User: The target is a thioesterase from Mycobacteriales.

Target sequence: MTYVGEGTTYRVSVPVRWSDMDVFHHINHARMVTLLEEARIPWLLAPGRPTANLGRGAVVVEMTVRYRGQLRHVDGPLAVDMWVEKLRSADWTIGYEVRPNGADITTKPSVTASMQLAAFDLDTQRLRRLTPEERDFLSQYLRA

Starting binder: SDFDAFRATLEVTVTKTPDGGFDVEVHVKFLNPGSPASYPHYEEALKEVKDQLDKLDALLFSN

Co-folded model of the target and the binder:
Amino acid sequence: MTYVGEGTTYRVSVPVRWSDMDVFHHINHARMVTLLEEARIPWLLAPGRPTANLGRGAVVVEMTVRYRGQLRHVDGPLAVDMWVEKLRSADWTIGYEVRPNGADITTKPSVTASMQLAAFDLDTQRLRRLTPEERDFLSQYLRA
Amino acid sequence: SDFDAFRATLEVTVTKTPDGGFDVEVHVKFLNPGSPASYPHYEEALKEVKDQLDKLDALLFSN
């Protein structure tokens, strides 16, 4: 289920493939990082979105991922909640909470993450400032 | 050149939980992530981080 959550949170449903599991029958730590990267696509990169140019024009500066519970294919599609933790002139930080399918947002998340991204201009191959339109959109999801 | 422009550090903390499982915290920092020479190698650095996390799975659960 995908919708713009009240109080500055965006939720997406992220499918899990059988191949995302390791031989120990839970979603691999590396695959979780990839699923988080993919989760922001429907939020930020949808056609017509003011942030659409950040899809190939952003790099990770720093990230922290906390794995607190195992997730498996049967737990998918995963509920991934995202918000903006910090917003600066050329970078922003996405907060993540990951839960099994159907879990209430008050349920303790199985995975949490913080991912600092910087805007990147593919043509000049340099960091760039966010546009006013990009900043305005991201600010809607900023948590105090 | 390319070698000077981009690299990453990886820190992992593992804590055994009372129920016999593991809490894992991963912290990654990419150095010089937007220099003109480093963008072609950003994807390589990200892939290397993911490769190390994949090895972490084997380490934690292979016993």
């Amino acid at each position: 289920m995908t919708y713009v959550g009240e109080g500055t949170t965006y939720r997406v449903s992220v499918p899990v493939r059988w191949s995302d599991m390791d031989v120990f029958h839970h979603i691999n730590h590396a695959r979780m990082v990839t699923l988080l990267e993919e989760a922001r696509i429907p939020w930020l990169l949808a056609p017509g979105r003011p942030t659409a140019n950040l899809g190939r024009g952003a790099v990770v500066v720093e990230m922290t991922v906390r794995y607190r519970g195992q997730l498996r294919h049967v737990d998918g599609p995963l509920a991934v909640d995202m918000w903006v933790e910090k917003l600066r002139s050329a970078d922003w930080t996405i907060g993540y909470e990951v839960r099994p399918n159907g879990a209430d947002i008050t349920t303790k998340p199985s995975v949490t993450a913080s991912m600092q991204l910087a805007a990147f201009d593919l043509d000049t191959q340099r960091l760039r400032r966010l546009t006013p339109e990009e900043r305005d959109f991201l600010s809607q999801y900023l948590r105090a | 050149s390319d070698f000077d422009a981009f690299r990453a550090t990886l820190e992992v903390t593992v804590t055994k939980t009372p129920d016999g499982g593991f809490d894992v915290e991963v912290h990654v920092k990419f150095l010089n992530p937007g220099s003109p020479a480093s963008y072609p190698h950003y994807e390589e650095a990200l892939k290397e981080v993911k490769d190390q996390l994949d090895k972490l799975d084997a380490l934690l659960f292979s016993n």

All structures and binding outcomes here come from computation, with no measurements behind them.

What does Val28Lys/Phe30Trp do? These binder strand residues pair backbones with the target's Met63 and Val61, respectively, and pack against Met63, Val60 and Val61.

Advisor: Predicted affinity is far lower, so the starting design remains the parent. No reliable bound structure emerges. A charge or a bulkier ring may disrupt this nonpolar strand pairing.

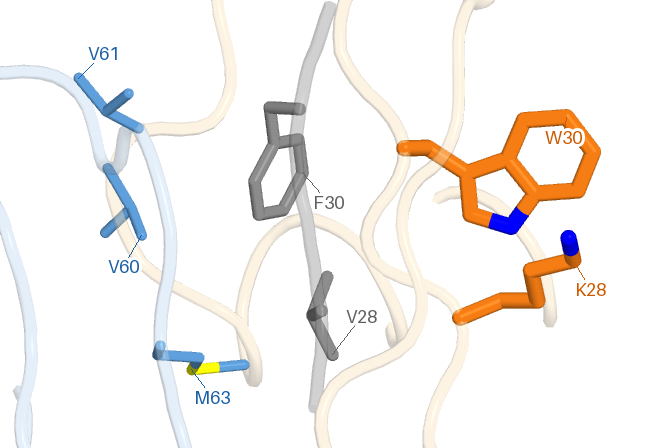
Val28Lys/Phe30Trp is overlaid on the parent's pose near target Val60, Val61 and Met63, with old side chains gray, new ones orange and target residues blue. Here and below, any dashes link polar atoms that lie close in one sampled model; the text follows the consensus of the predictions, so the two can differ.

User: And His27Ile/Asp57Tyr? Strand residue His27 hydrogen-bonds to the target's Glu62. Helix residue Asp57 hydrogen-bonds to the target's His29, close to its like-charged Asp22.

Advisor: The pair is predicted to impair binding and is dropped. Ile27 lies against target Glu62 and Thr64, while Tyr57 hydrogen-bonds to target Asp22 and His26. Binder Phe61 loses target Phe24, suggesting that the tyrosine crowds this site.

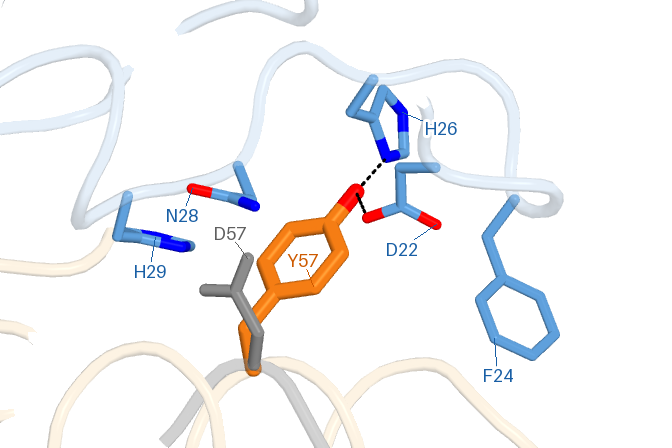
Asp57Tyr is shown with target Asp22, Phe24, His26, Asn28 and His29.

User: What about Pro36Ser/Ala37Phe, in the binder's loop? Pro36 grazes the target's Gln125, and Ala37 has no lasting contact.

Advisor: Predicted affinity is higher, and this candidate becomes the parent. Phe37 rests against target Val59 and Phe120, while Ser36 makes no stable contact and binder Pro33 leaves target Val61. Covering that hydrophobic patch probably helps, though the replacements are not tested separately.

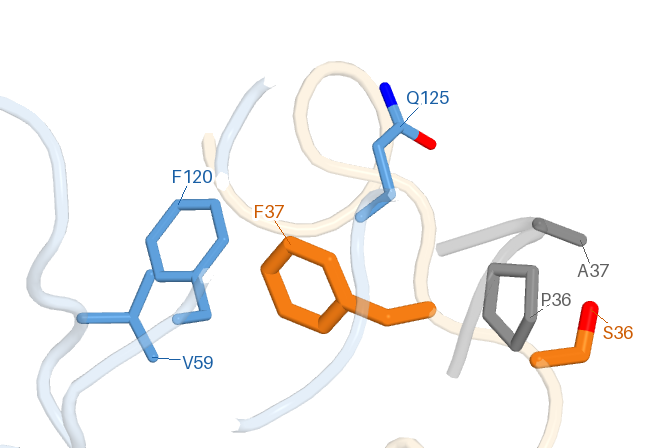
Pro36Ser/Ala37Phe appears near target Val59, Phe120 and Gln125, with the old binder overlaid on the new pose.

User: How does Glu25Trp/Val26Glu fare? On the strand, Glu25 forms a salt bridge with the target's Arg66. Val26 pairs with the target's Val65 and packs against its Tyr67.

Advisor: It is predicted to impair binding severely and is discarded. The pose is uncertain, but removing a salt bridge and putting charge into a nonpolar contact could both be costly.

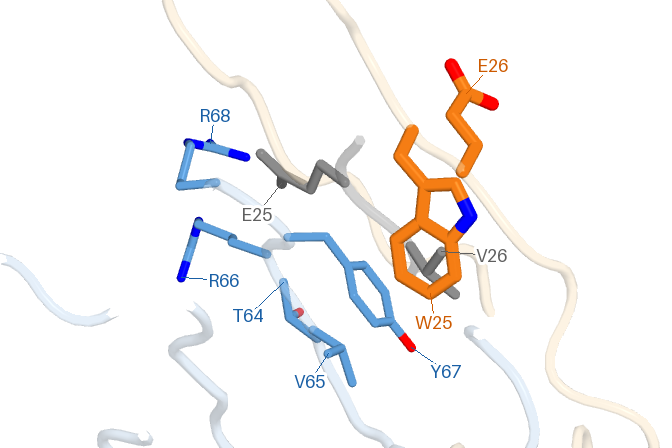
Glu25Trp/Val26Glu is overlaid on the parent's pose beside target Thr64 through Arg68.

User: And Ser38Arg/Asp57Leu/Ser62Ile? Loop residues Ser38 and Ser62 brush the target's Gln125 and Phe24, respectively, while Asp57 hydrogen-bonds to its His29.

Advisor: Predicted affinity is much lower, so the parent stays. With no dependable pose, the cause is unclear, although leucine may suit the polar surroundings of position 57 poorly.

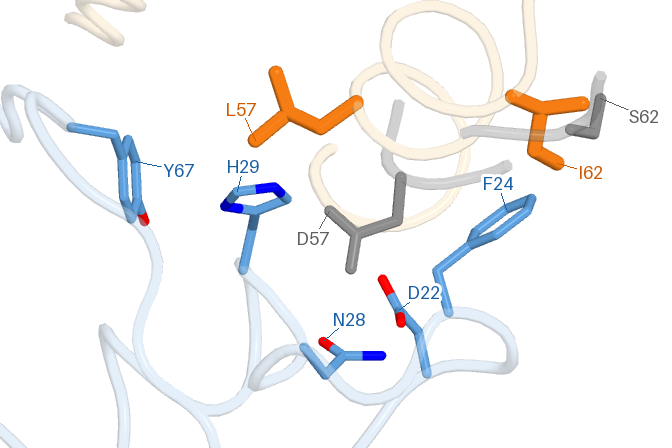
Asp57Leu and Ser62Ile are shown with target Asp22, Phe24, Asn28, His29 and Tyr67.

User: What follows from Leu46Gln/Asp54Gly/Leu60Ala, in the helix? Asp54 hydrogen-bonds to the target's Asn28, and the leucines only skim its Glu37 and His29.

Advisor: These are predicted to impair binding and are not kept. Gly54 loses the hydrogen bond, Ala60 loses contact and Gln46 remains peripheral. Glycine may also loosen the helix.

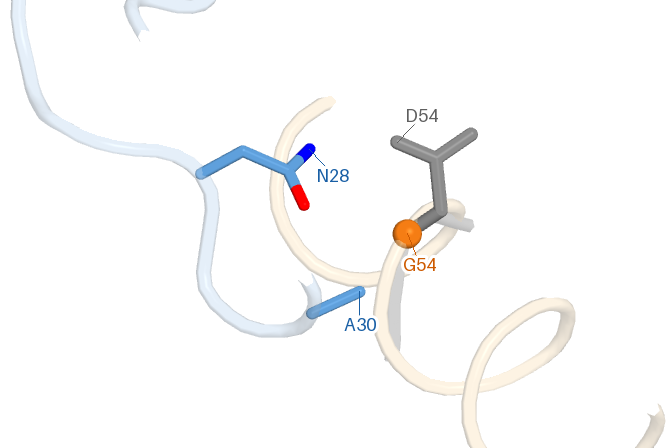
Asp54Gly is shown with target Asn28 and Ala30.

User: What about Val24Ile/Tyr42Met/Lys50Ile? Strand residue Val24 pairs with the target's Tyr67. In the helix, Tyr42 covers target Val59 and Val60 and hydrogen-bonds to the latter's backbone, while Lys50 bonds with target Thr34 and Glu37.

Advisor: Predicted affinity is far lower, and the parent stands. Ile24 keeps its pairing and reaches target His29, but Met42 hardly meets Val60 and Ile50 retains only target Ala30. The losses in the helix are the likelier cause.

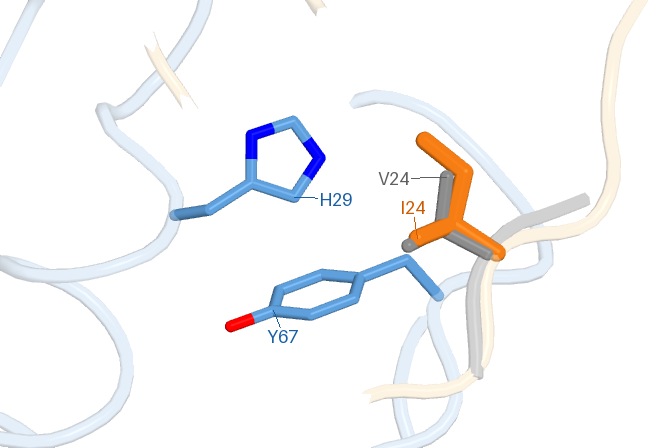
Val24Ile is shown with target His29 and Tyr67.

User: And Ser35Glu/Asp54Ser? Loop residue Ser35 has no regular target contact, and Asp54 hydrogen-bonds to the target's Asn28.

Advisor: This candidate is predicted to improve binding and becomes the parent. Ser54 holds Asn28 through a backbone hydrogen bond, and Glu35 makes no lasting contact. Binder Asp57 loses its bonds to target His29, so the contacts do not readily explain the gain.

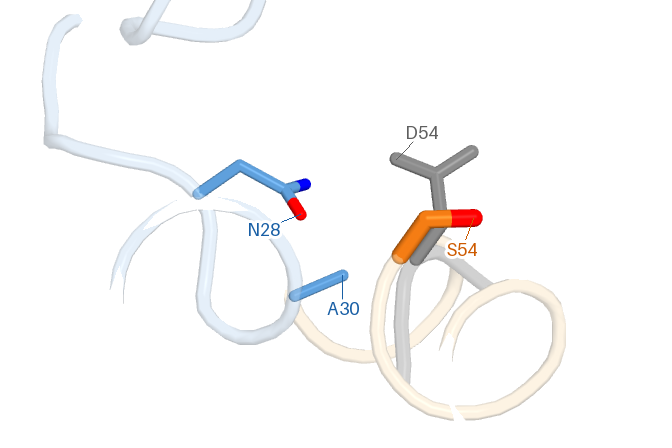
Asp54Ser is shown with target Asn28 and Ala30.

User: How about Gly21Asp/Asp57Ser/Phe61Tyr? Strand residue Gly21 has no steady contact. Asp57 lies against the target's Asp22 and Phe24, and helix residue Phe61 against its Phe24 and His26.

Advisor: Predicted affinity is higher, making this the new parent. Ser57 hydrogen-bonds to Asp22. Tyr61 keeps Phe24 and hydrogen-bonds to target Gln70, which Asp21 also brushes. Relieving charge repulsion and adding a polar contact plausibly both contribute.

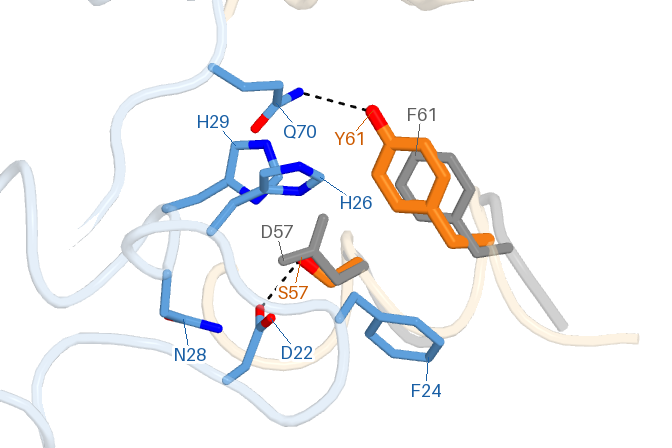
Asp57Ser and Phe61Tyr are shown with target Asp22, Phe24, His26, Asn28, His29 and Gln70.

User: What does His27Ser/Val28Tyr do? His27 hydrogen-bonds to the target's Glu62, and Val28 pairs with and packs against its Met63.

Advisor: It is predicted to impair binding sharply and is set aside. Ser27 bonds to target Thr64, and Tyr28 reaches target Val33 and Glu37. However, binder Phe30 and Tyr42 lose packing against target Val61 and Val60, respectively, so the larger ring may displace its neighbors.

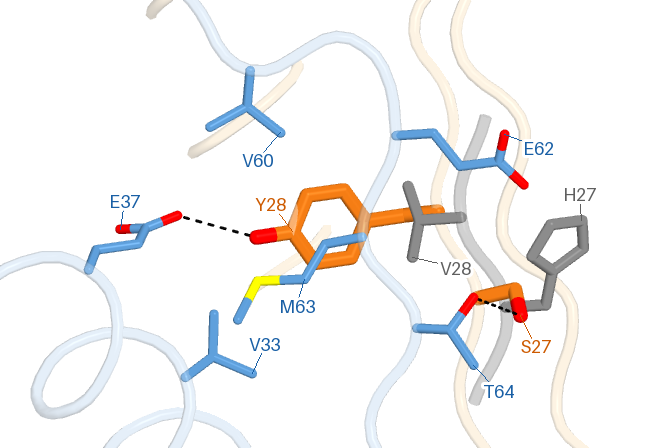
His27Ser/Val28Tyr is shown with target Val33, Glu37, Val60, Glu62, Met63 and Thr64.

User: And Asp21Glu/Leu53Tyr/Ser54Gly? Asp21 grazes the target's Gln70, helix residue Leu53 rests on its Ala30, and Ser54 bonds to its Asn28.

Advisor: Predicted affinity is much lower, so none is kept. Glu21 and Gly54 preserve the old contacts, while Tyr53 extends to target His29, Val33, Met63 and Tyr67. Binder Val26, Tyr42 and Lys50 each lose a contact, suggesting that the ring wedges the interface apart. Glycine may add to the cost.

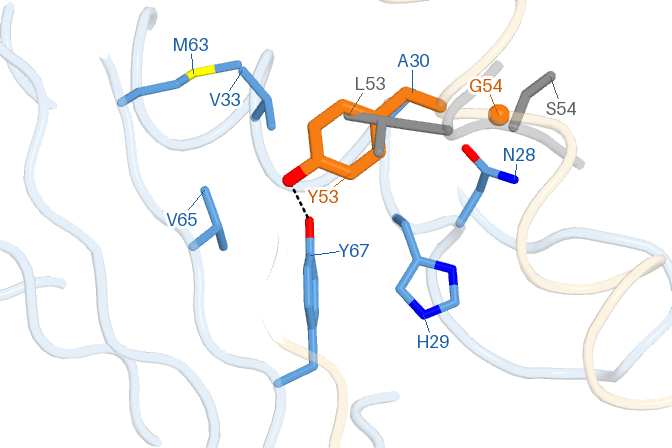
Leu53Tyr and Ser54Gly are shown with target Asn28, His29, Ala30, Val33, Met63, Val65 and Tyr67.

User: What about Leu46Gln/Lys50Gln? Leu46 skims the target's Glu37, while Lys50 forms a salt bridge with it and hydrogen-bonds to target Thr34.

Advisor: Predicted affinity is about the same, and the parent is retained. Gln46 stays marginal, and Gln50 trades the lysine's bonds for one to the target's Ala30 backbone. The salt bridge therefore seems dispensable.

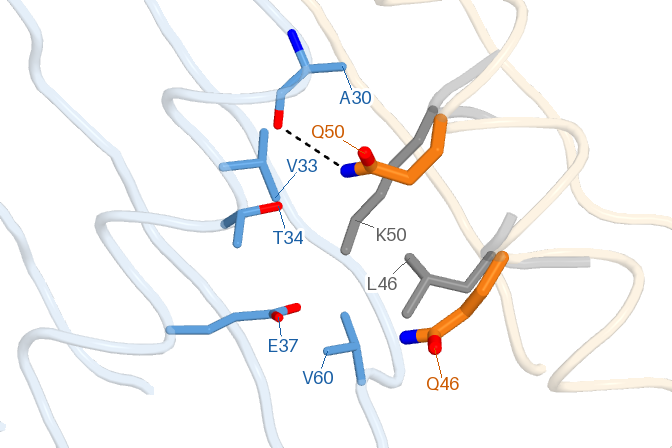
Leu46Gln/Lys50Gln is shown with target Ala30, Val33, Thr34, Glu37 and Val60.

User: And His27Gln/Leu56His? His27 bonds to the target's Glu62, and helix residue Leu56 leans on its His29.

Advisor: Predicted binding is essentially unchanged, so the parent stays. Gln27 shifts to target Thr64 and His56 loses contact. New backbone bonds from binder Glu35 and Phe37 to target Leu127 and Gln125 may compensate.

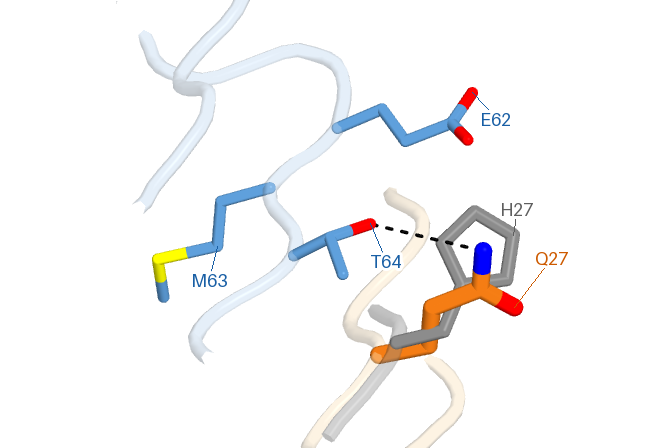
His27Gln is shown with target Glu62, Met63 and Thr64.

User: How does Val26Gln/Ala58Val fare? Val26 pairs with the target's Val65 and packs against its Tyr67, while helix residue Ala58 touches its Phe24.

Advisor: The pair is predicted to impair binding and is dropped. Both keep those contacts, and Gln26 adds a hydrogen bond to target His29. Yet binder Phe30, Phe37 and Leu56 each lose some packing, perhaps because a longer, polar residue fits position 26 poorly.

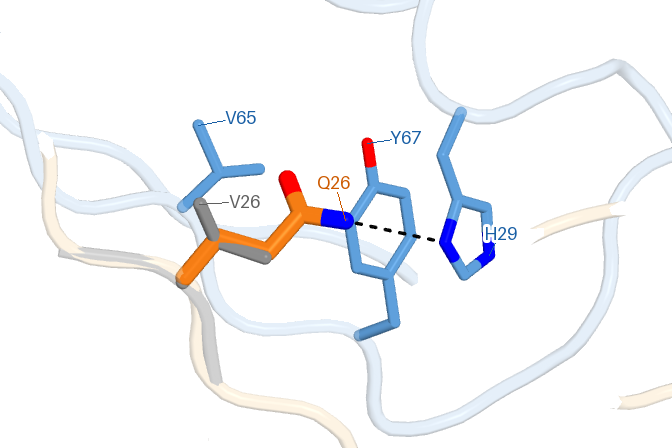
Val26Gln is shown with target His29, Val65 and Tyr67.

User: What about Tyr39Ile/Ser62Gly? Helix residue Tyr39 covers the target's Val59 and Phe120, and Ser62 brushes its Phe24.

Advisor: Predicted affinity hardly moves, leaving the parent in place. Ile39 keeps only Phe120, and Gly62 still grazes Phe24. A smaller hydrophobic residue apparently suffices at 39.

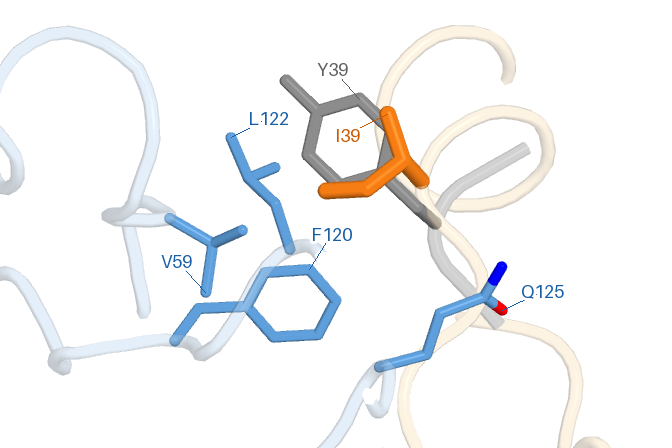
Tyr39Ile is shown with target Val59, Phe120, Leu122 and Gln125.

User: And Val24Ile/Tyr42Trp? Val24 pairs with the target's Tyr67, and Tyr42 covers its Val59 and Val60, bonding to the Val60 backbone.

Advisor: Predicted affinity is similar, and the parent remains. Trp42 reproduces the tyrosine's contacts, while Ile24 adds target His29 and Arg68. With Ile24 tolerated here, the earlier large predicted loss more likely reflects Tyr42Met or Lys50Ile.

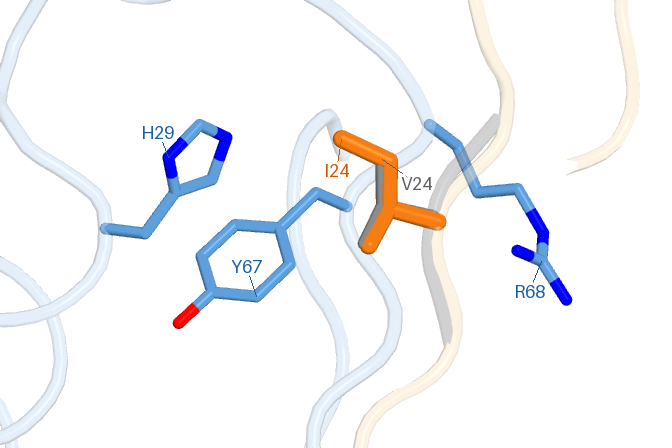
Val24Ile is shown with target His29, Tyr67 and Arg68.

User: Which design is best overall, and what does this target want?

Advisor: The best carries Gly21Asp/Ser35Glu/Pro36Ser/Ala37Phe/Asp54Ser/Asp57Ser/Phe61Tyr. Its predicted affinity is far higher than the starting design's, and its interface is modelled with confidence.

Final binder: SDFDAFRATLEVTVTKTPDGDFDVEVHVKFLNPGESFSYPHYEEALKEVKDQLSKLSALLYSN

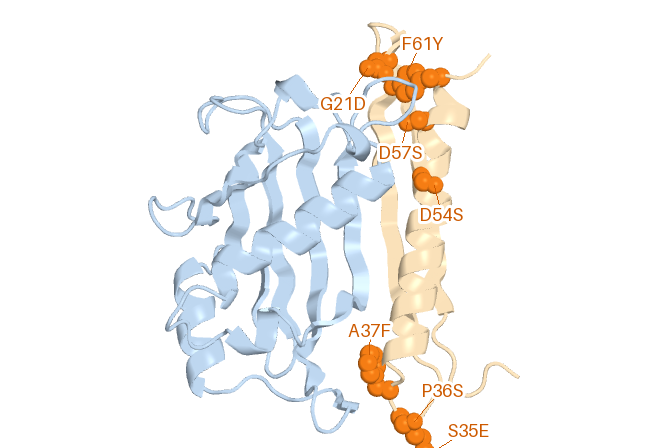
The final complex shows the target in pale blue, the binder in pale orange and side chains differing from the start as orange spheres.

The predictions favor a binder strand whose positions 24, 26, 28 and 30 pair with target Tyr67, Val65, Met63 and Val61. That means compact hydrophobic residues at the first three and phenylalanine at 30, with Glu25 facing target Arg66. The target patch around Val59, Val60 and Phe120 suits an aromatic at binder position 37, a hydrophobic residue at 39 and an aromatic hydrogen-bond donor at 42.

Further along the helix, the favored design has small, neutral serines at 54 and 57, facing target Asn28 and Asp22, and Tyr61 against target Phe24 and Gln70. Binder position 27 tolerates histidine or glutamine, and 50 lysine or glutamine.

Since every candidate combines replacements, these preferences are inferences. The predictions argue against polar or charged residues at binder positions 26 and 28, bulky rings at 28, 53 and 57, glycine at 54, and an acid facing the target's Asp22.